# A Nanobody Against a MerR-Type Domain, Swap by Swap

The surface covered here is mostly helical, with a strand and a loop at its edge. It has a greasy middle of leucines, an alanine and a tryptophan, ringed by acidic and basic side chains. It belongs to an HTH merR-type domain from Actinomycetes, part of a family best known as DNA-binding transcription regulators. The binder is a nanobody, which meets its target through three loops, CDR1, CDR2 and CDR3. Every structure and every binding outcome below was computed by a prediction model; none was measured at the bench.

Target sequence: MTVDGTMHIGELAERTGLSLRSLRHWDELGLVHASGRTEGGFRLYSEADEQRVRLIMSMKPFGFTLEELAELADAIEAAPADPLSALPDERATWFRDEMQRRRDKLARQLEDADELLERIRPS

Starting nanobody sequence: QVQLVESGGGSVQPGESLRLSCQASGRGFRFMVFAWYRQAPGKQRELVARISLNGYETYGDSAWGRFTISRDNTRNTVYLQMTSLNVEDTAVYYCNGLRLSLDPDESDEEYWGRGTQVTVSS

Co-folded model of the target and the binder:
């Protein structure tokens, strides 16, 4: 199925752990885009496409909208050493602040889970 | 939050043309599906045209062959070019937008404009 670093959508789903239905949906939205097609018209994905899927999956817990996910993913791909430099100043500030806020929310949720686990520990 | 504002309506004679515009405010235009609907007095609201986020167009029976929907992602604007207008086209025309969700199982967010009146009379 994979030849020379390309793969069909089924293998991409297996490699990333994203459901086939979600991956098709993301491709249809243009959030992820196949790099090529077979003679029969089946989509072909590259290693770079796999990395983009993994990147978007990692951002999902933060609750960003489609436009925000695309914006941030594009920035990271364009300027890996300093992603926010690829954005207008206003957007860079917003992402920096919002990412911090959402990270802090996730941290509090983890603390709450730790407390619950302690409460259900046998005495 | 997305706000949709229609413009370009007015009174015209049969056979004339009009171009409606729908300006979308807010973020996320790229990931929206847009449509024009119309409602004549005493009738149900009906689809006129729809355009997907990648530009694929579909048309209601009444609009086929006479109307063209288009979108300009740089101006956050959707258009309805109407030609060969007749009296039956008299209606309030509404811009509709669906903001698509990342998860295919979640409901899309639907937005409506307030409408713009199109009147075709001799």

Residues are numbered sequentially along each chain. The target's greasy patch includes W26, L29, L66, L69 and A70; its acids include D27, E28, E67, E71 and D74, and its bases R21, R43, R52, K60 and R91. In the starting pose, the binder's F31 (CDR1) lay against target L29, L66, E67 and A70. Each variant below was built on the template, meaning the best design so far, and compared with it.

Variant 1. D103L/D105E changed two acids in CDR3. D103 made only slight contact with target H25, while D105 formed a salt bridge with target R21. Following D103L/D105E, binding to the target was predicted to be reduced, by a plain margin. The model gave no dependable placement for the new side chains, so their contacts cannot be read. One inference is that leucine gave up a charge beside a polar neighbor, but the two swaps were not separated. The template stayed as it was.

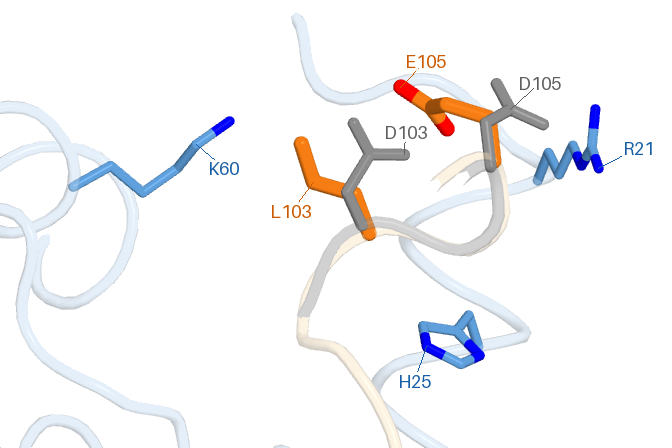
Close-up of D103L/D105E with target residues R21, H25 and K60; the old side chains are gray, the new ones orange and the target's blue. Dashes in these pictures mark polar contacts in a single prediction; the text counts only contacts that most of the models share.

Variant 2. R27E/L53F/L100N touched all three loops. R27 (CDR1) formed salt bridges with target E67 and E71 and lay along R91, a like charge. L53 (CDR2) and L100 (CDR3) both rested on target L29. As for R27E/L53F/L100N on this binder, the model had it binding the target far more loosely. No trustworthy pose came with it. Glutamate at 27 would probably have been repelled by the target's acids, though the other swaps may have contributed. The template was unchanged.

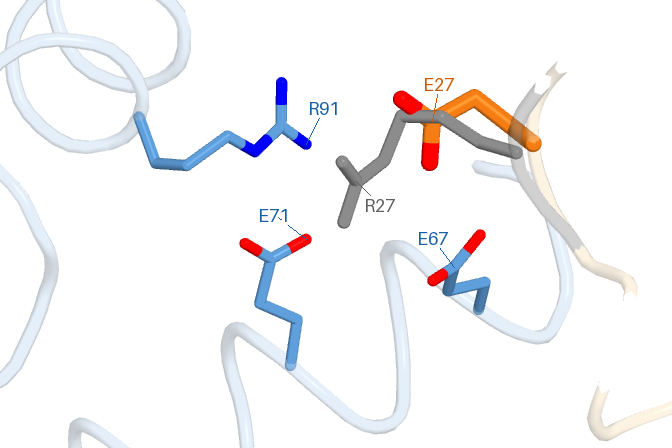
Close-up of R27E, laid onto the earlier design's pose, with target residues E67, E71 and R91.

Variant 3. N54K/S101F paired a CDR2 swap with a CDR3 swap. N54 had only grazed target E28, and S101 gave a backbone hydrogen bond to target H25. The N54K/S101F substitution was predicted to enhance affinity for the target, by a plain margin. K54 now formed a salt bridge with D27, hydrogen-bonded to that residue's backbone and lay against E28. F101 kept the backbone bond to H25. Elsewhere, the binder's R99 gained a salt bridge with target E67 as R27 and G28 lost their contacts there, and R30 gained one with D74. A positive charge facing two acids is the likeliest benefit, but F101's share is unknown. Both swaps joined the template.

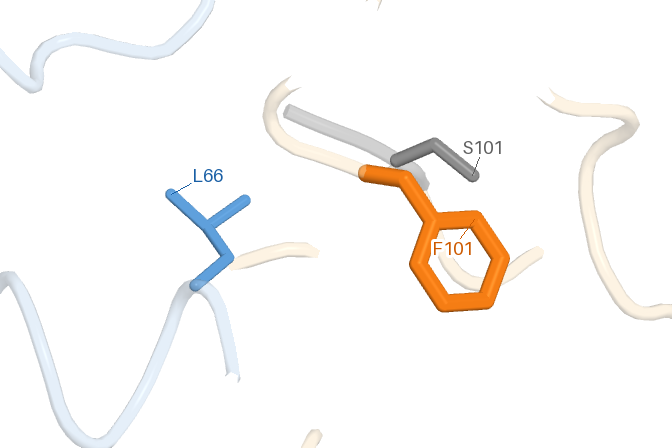
Close-up of S101F with target residue L66.

Variant 4. K54R stood alone, trading one positive side chain for another at the position that gripped target D27 and lay against E28. Per the model, binding after K54R, relative to the template, moved sharply downward. The new contacts could not be placed reliably. Since the charge was the same, the likely difference is arginine's bulkier, broader end. K54 remained in the template.

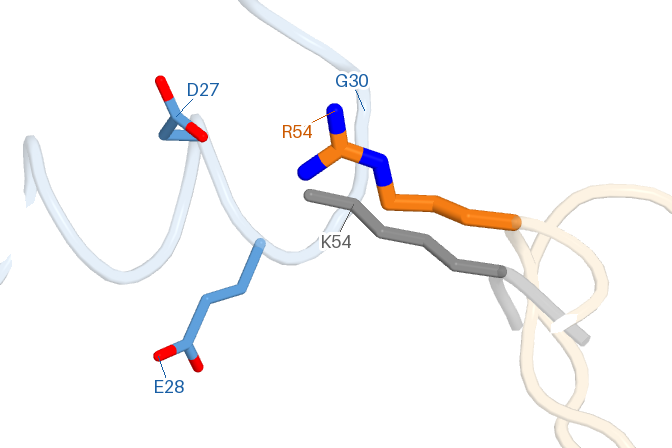
Close-up of K54R with target residues D27, E28 and G30.

Variant 5. L53F/R99N/P104Q altered L53, which rested on target L29; R99, which formed a salt bridge with target E67; and P104, which lay against target R21 and H25. Following L53F/R99N/P104Q, binding to the target was predicted to be greatly reduced. The variant's pose was too uncertain to interpret. Asparagine has no charge to offer E67, which may be part of the cost, but the three effects cannot be untangled. The template did not change.

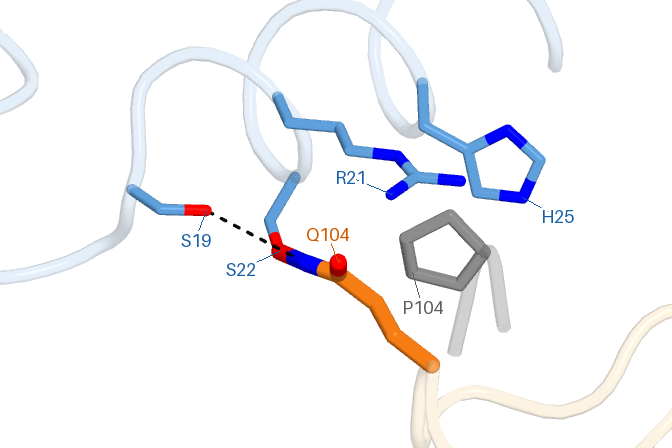
Close-up of P104Q with target residues S19, R21, S22 and H25.

Variant 6. L53F/F101Y brought phenylalanine to 53 again, over target L29, and added a hydroxyl to F101, whose backbone bonded to target H25. With L53F/F101Y on this binder, the model expected much looser binding to the target. Again it offered no firm placement. Phenylalanine may simply be too large at 53, although F101Y could also be responsible. The template was kept.

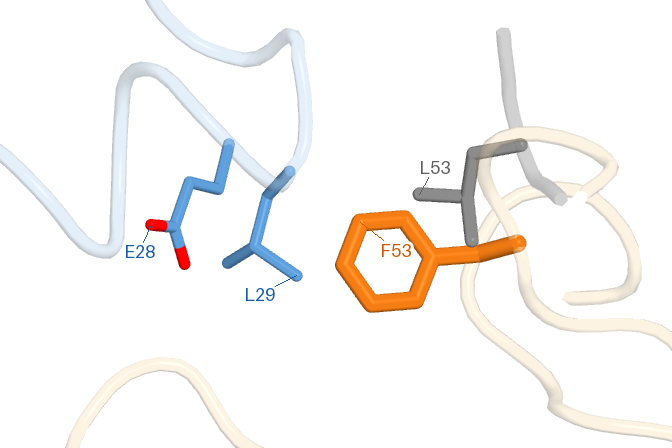
Close-up of L53F with target residues E28 and L29.

Variant 7. G28N/L53I swapped a CDR1 glycine that had little contact with target E67, and the CDR2 leucine resting on target L29. The G28N/L53I substitution was predicted to enhance affinity for the target, again plainly. N28 hydrogen-bonded to E67 and lay against it, while I53 held its place on L29. The binder's R27 also gained a salt bridge with target E90. Asparagine's polar side chain suits an acidic neighbor, and isoleucine keeps leucine's size; which mattered more is unresolved. Both were carried forward.

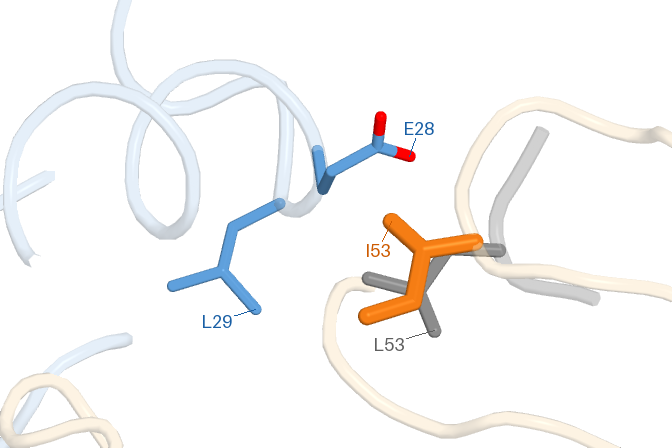
Close-up of L53I with target residues E28 and L29.

Variant 8. N28Y/R30Y/P104L replaced N28, bonded to target E67; R30, in a salt bridge with target D74 but close to the like charge of R52; and P104, resting on target R21 and H25. Per the model, binding after N28Y/R30Y/P104L, relative to the template, moved steeply downward. Y28 still lay against E67 and L104 still met R21 and H25, but Y30 had no steady contact. The binder's D105 also lost its salt bridge with R21. Losing the charge that paired with D74 is a plausible cause, not a proven one. The template stood.

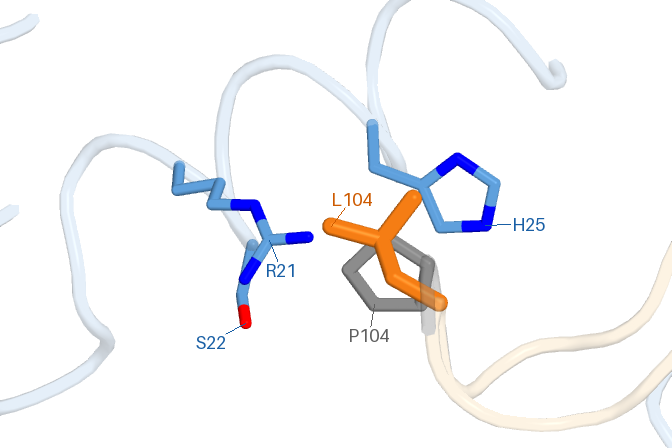
Close-up of P104L with target residues R21, S22 and H25.

Variant 9. N28A/Y56G/L100Y took away the side chain bonded to target E67, trimmed a CDR2 tyrosine that had no steady target contact, and put an aromatic ring where L100 rested on target L29. Following N28A/Y56G/L100Y, binding to the target was predicted to be enhanced, by a plain margin. A28 only brushed E67, G56 still touched nothing steadily, and Y100 stayed on L29. The broader ring may cover L29 better, but no single swap can be credited. All three entered the template.

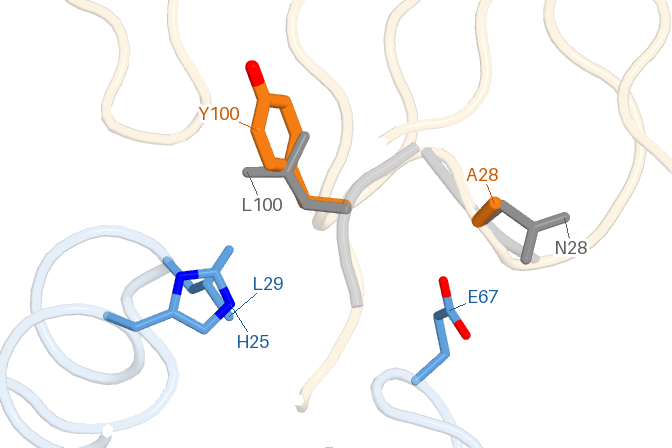
Close-up of L100Y and N28A with target residues H25, L29 and E67.

Variant 10. R27K/L102F/D103L changed R27, which lay along target R91 despite the like charge; L102, which sat among target W26, K60, L66 and L69 with a backbone hydrogen bond to W26; and D103, in faint contact with H25. For R27K/L102F/D103L on this binder, the prediction was much looser binding to the target. The new contacts were not resolved. Phenylalanine may be too bulky for leucine's place at 102, but the blame could be shared. The template was retained.

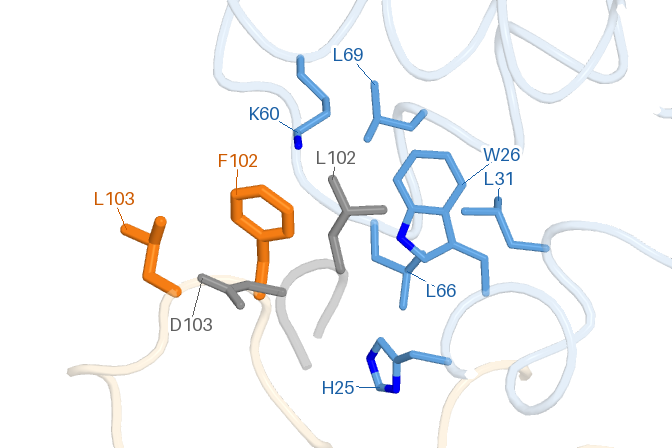
Close-up of L102F and D103L, laid onto the earlier design's pose, with target residues H25, W26, L31, K60, L66 and L69.

Variant 11. D108S was a single swap in CDR3, at a residue with no steady target contact. The D108S substitution was predicted to enhance affinity for the target, by a plain margin. S108 made no steady contact either, so the contacts do not explain the gain. It did remove a negative charge, which may matter at a distance. S108 joined the template.

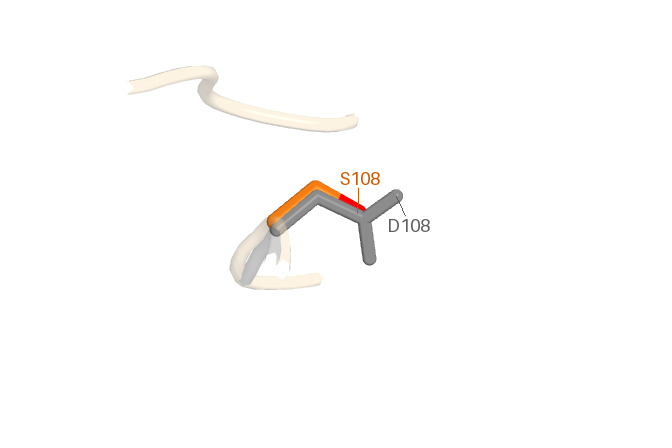
Close-up of D108S, with no target residue near enough to be drawn.

Variant 12. Y100E/L102F put an acid where Y100 rested on target L29, and a ring where L102 sat among W26, K60, L66 and L69. Per the model, binding after Y100E/L102F, relative to the template, moved far downward. E100 still touched L29. F102 lost its backbone bond to W26 and its contact with L66, meeting target L31 and I56 instead. A charged side chain is a poor partner for leucine, though the disturbance at 102 may weigh as much. The template was untouched.

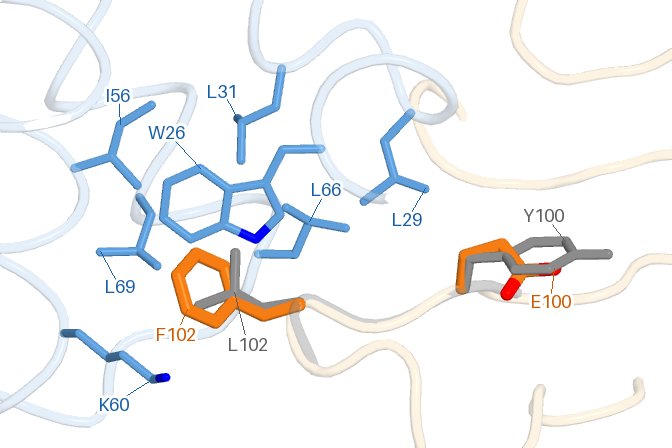
Close-up of L102F and Y100E with target residues W26, L29, L31, I56, K60, L66 and L69.

Variant 13. R99K/E109Q/E110N kept a positive charge at R99, the partner of target E67, and neutralized two CDR3 acids that had no steady target contact. Following R99K/E109Q/E110N, binding to the target was predicted to be reduced, plainly but not drastically. K99 kept the salt bridge, Q109 and N110 still touched nothing steadily, and R27 moved against E67. These contacts do not account for the loss. The template remained.

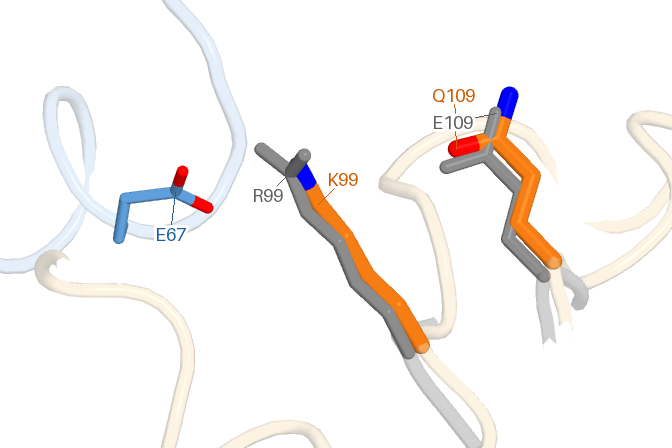
Close-up of R99K and E109Q with target residue E67.

Variant 14. R27A/I53V/F101Y shortened R27, which lay along target R91; trimmed I53, on target L29; and added a hydroxyl to F101, whose backbone bonded to target H25. With R27A/I53V/F101Y on this binder, the model foresaw far looser binding to the target. V53 and Y101 kept those contacts, while A27 lost R91 and only skimmed E67. The missing arginine is the clearest change, but the others cannot be excused. The template held.

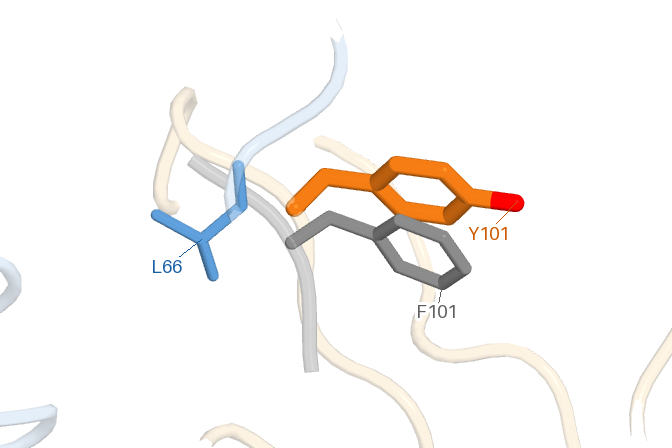
Close-up of F101Y with target residue L66.

Variant 15. R99F/L102I/P104A removed the charge paired with target E67, reshaped the leucine among W26, K60, L66 and L69, and shrank the proline that met target R21, S22 and H25. The R99F/L102I/P104A substitution was predicted to reduce affinity for the target severely. No pose was clear enough to read. Phenylalanine cannot form a salt bridge with E67, a probable but unisolated cost. The template was kept.

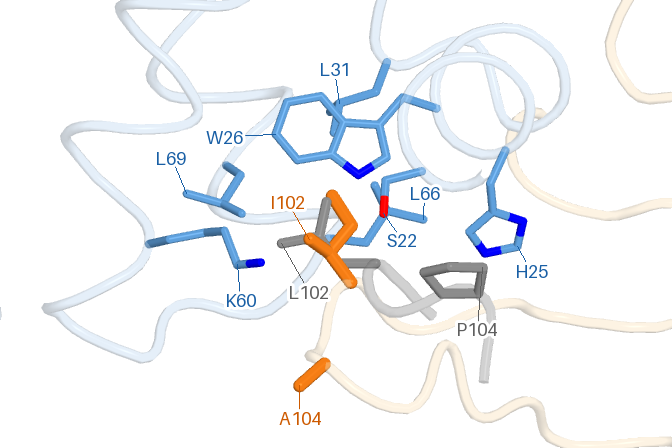
Close-up of L102I and P104A with target residues S22, H25, W26, L31, K60, L66 and L69.

Variant 16. L102Y tested one swap at the leucine sitting among target W26, K60, L66 and L69. Per the model, binding after L102Y, relative to the template, moved sharply downward. Y102 kept all those contacts, including the backbone bond to W26, so the contacts alone do not explain the drop. Tyrosine's added size and hydroxyl may sit badly among greasy neighbors. L102 was kept.

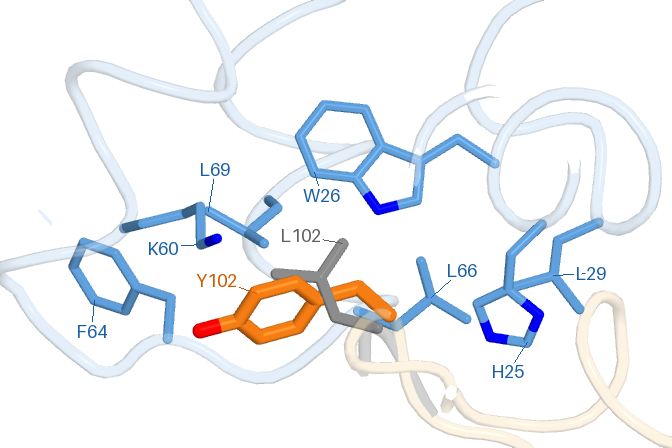
Close-up of L102Y with target residues H25, W26, L29, K60, F64, L66 and L69.

The best design was therefore the template left by variant 11. It carried G28A, L53I, N54K, Y56G, L100Y, S101F and D108S, and was predicted to bind far more tightly than the start.

Final nanobody sequence: QVQLVESGGGSVQPGESLRLSCQASGRAFRFMVFAWYRQAPGKQRELVARISIKGGETYGDSAWGRFTISRDNTRNTVYLQMTSLNVEDTAVYYCNGLRYFLDPDESSEEYWGRGTQVTVSS

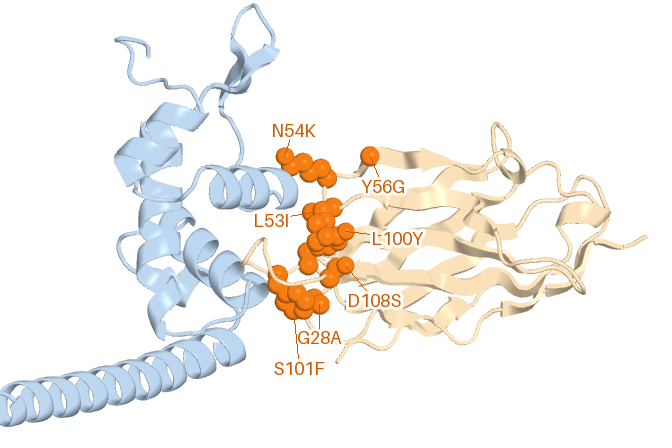
The whole final complex, with the target pale blue, the binder pale orange and the side chains that differ from the start shown as orange spheres.

What did this target want from a binder? At its greasy center, the predictions favored leucine at 102: tyrosine alone cost much, and phenylalanine and isoleucine appeared only in losing combinations. F31 was never varied, but lay against the same patch. Over target L29, isoleucine at 53 and tyrosine at 100 were favored in company; phenylalanine or valine at 53, and asparagine or glutamate at 100, came only with losses.

Around that center, charge had to match. Lysine at 54 suited D27 and E28, and arginine was no substitute. Arginine at 99 faced E67; lysine there kept the salt bridge, yet its combination still lost. R30 paired with D74 and D105 with R21, and combinations changing either fared worse. So did every combination that changed R27 or P104, so both are best left alone. Position 101 kept its backbone bond to H25 with serine, phenylalanine or tyrosine, but only phenylalanine arrived in a gain.

Position 28 was more tolerant: asparagine and then alanine both came with gains, tyrosine with a loss. D108S is a reminder that a swap out of contact can still matter. The predictions advise against bulk at 102, a broader cation at 54 and lost charges opposite the target's acids; where swaps came together, that advice remains provisional.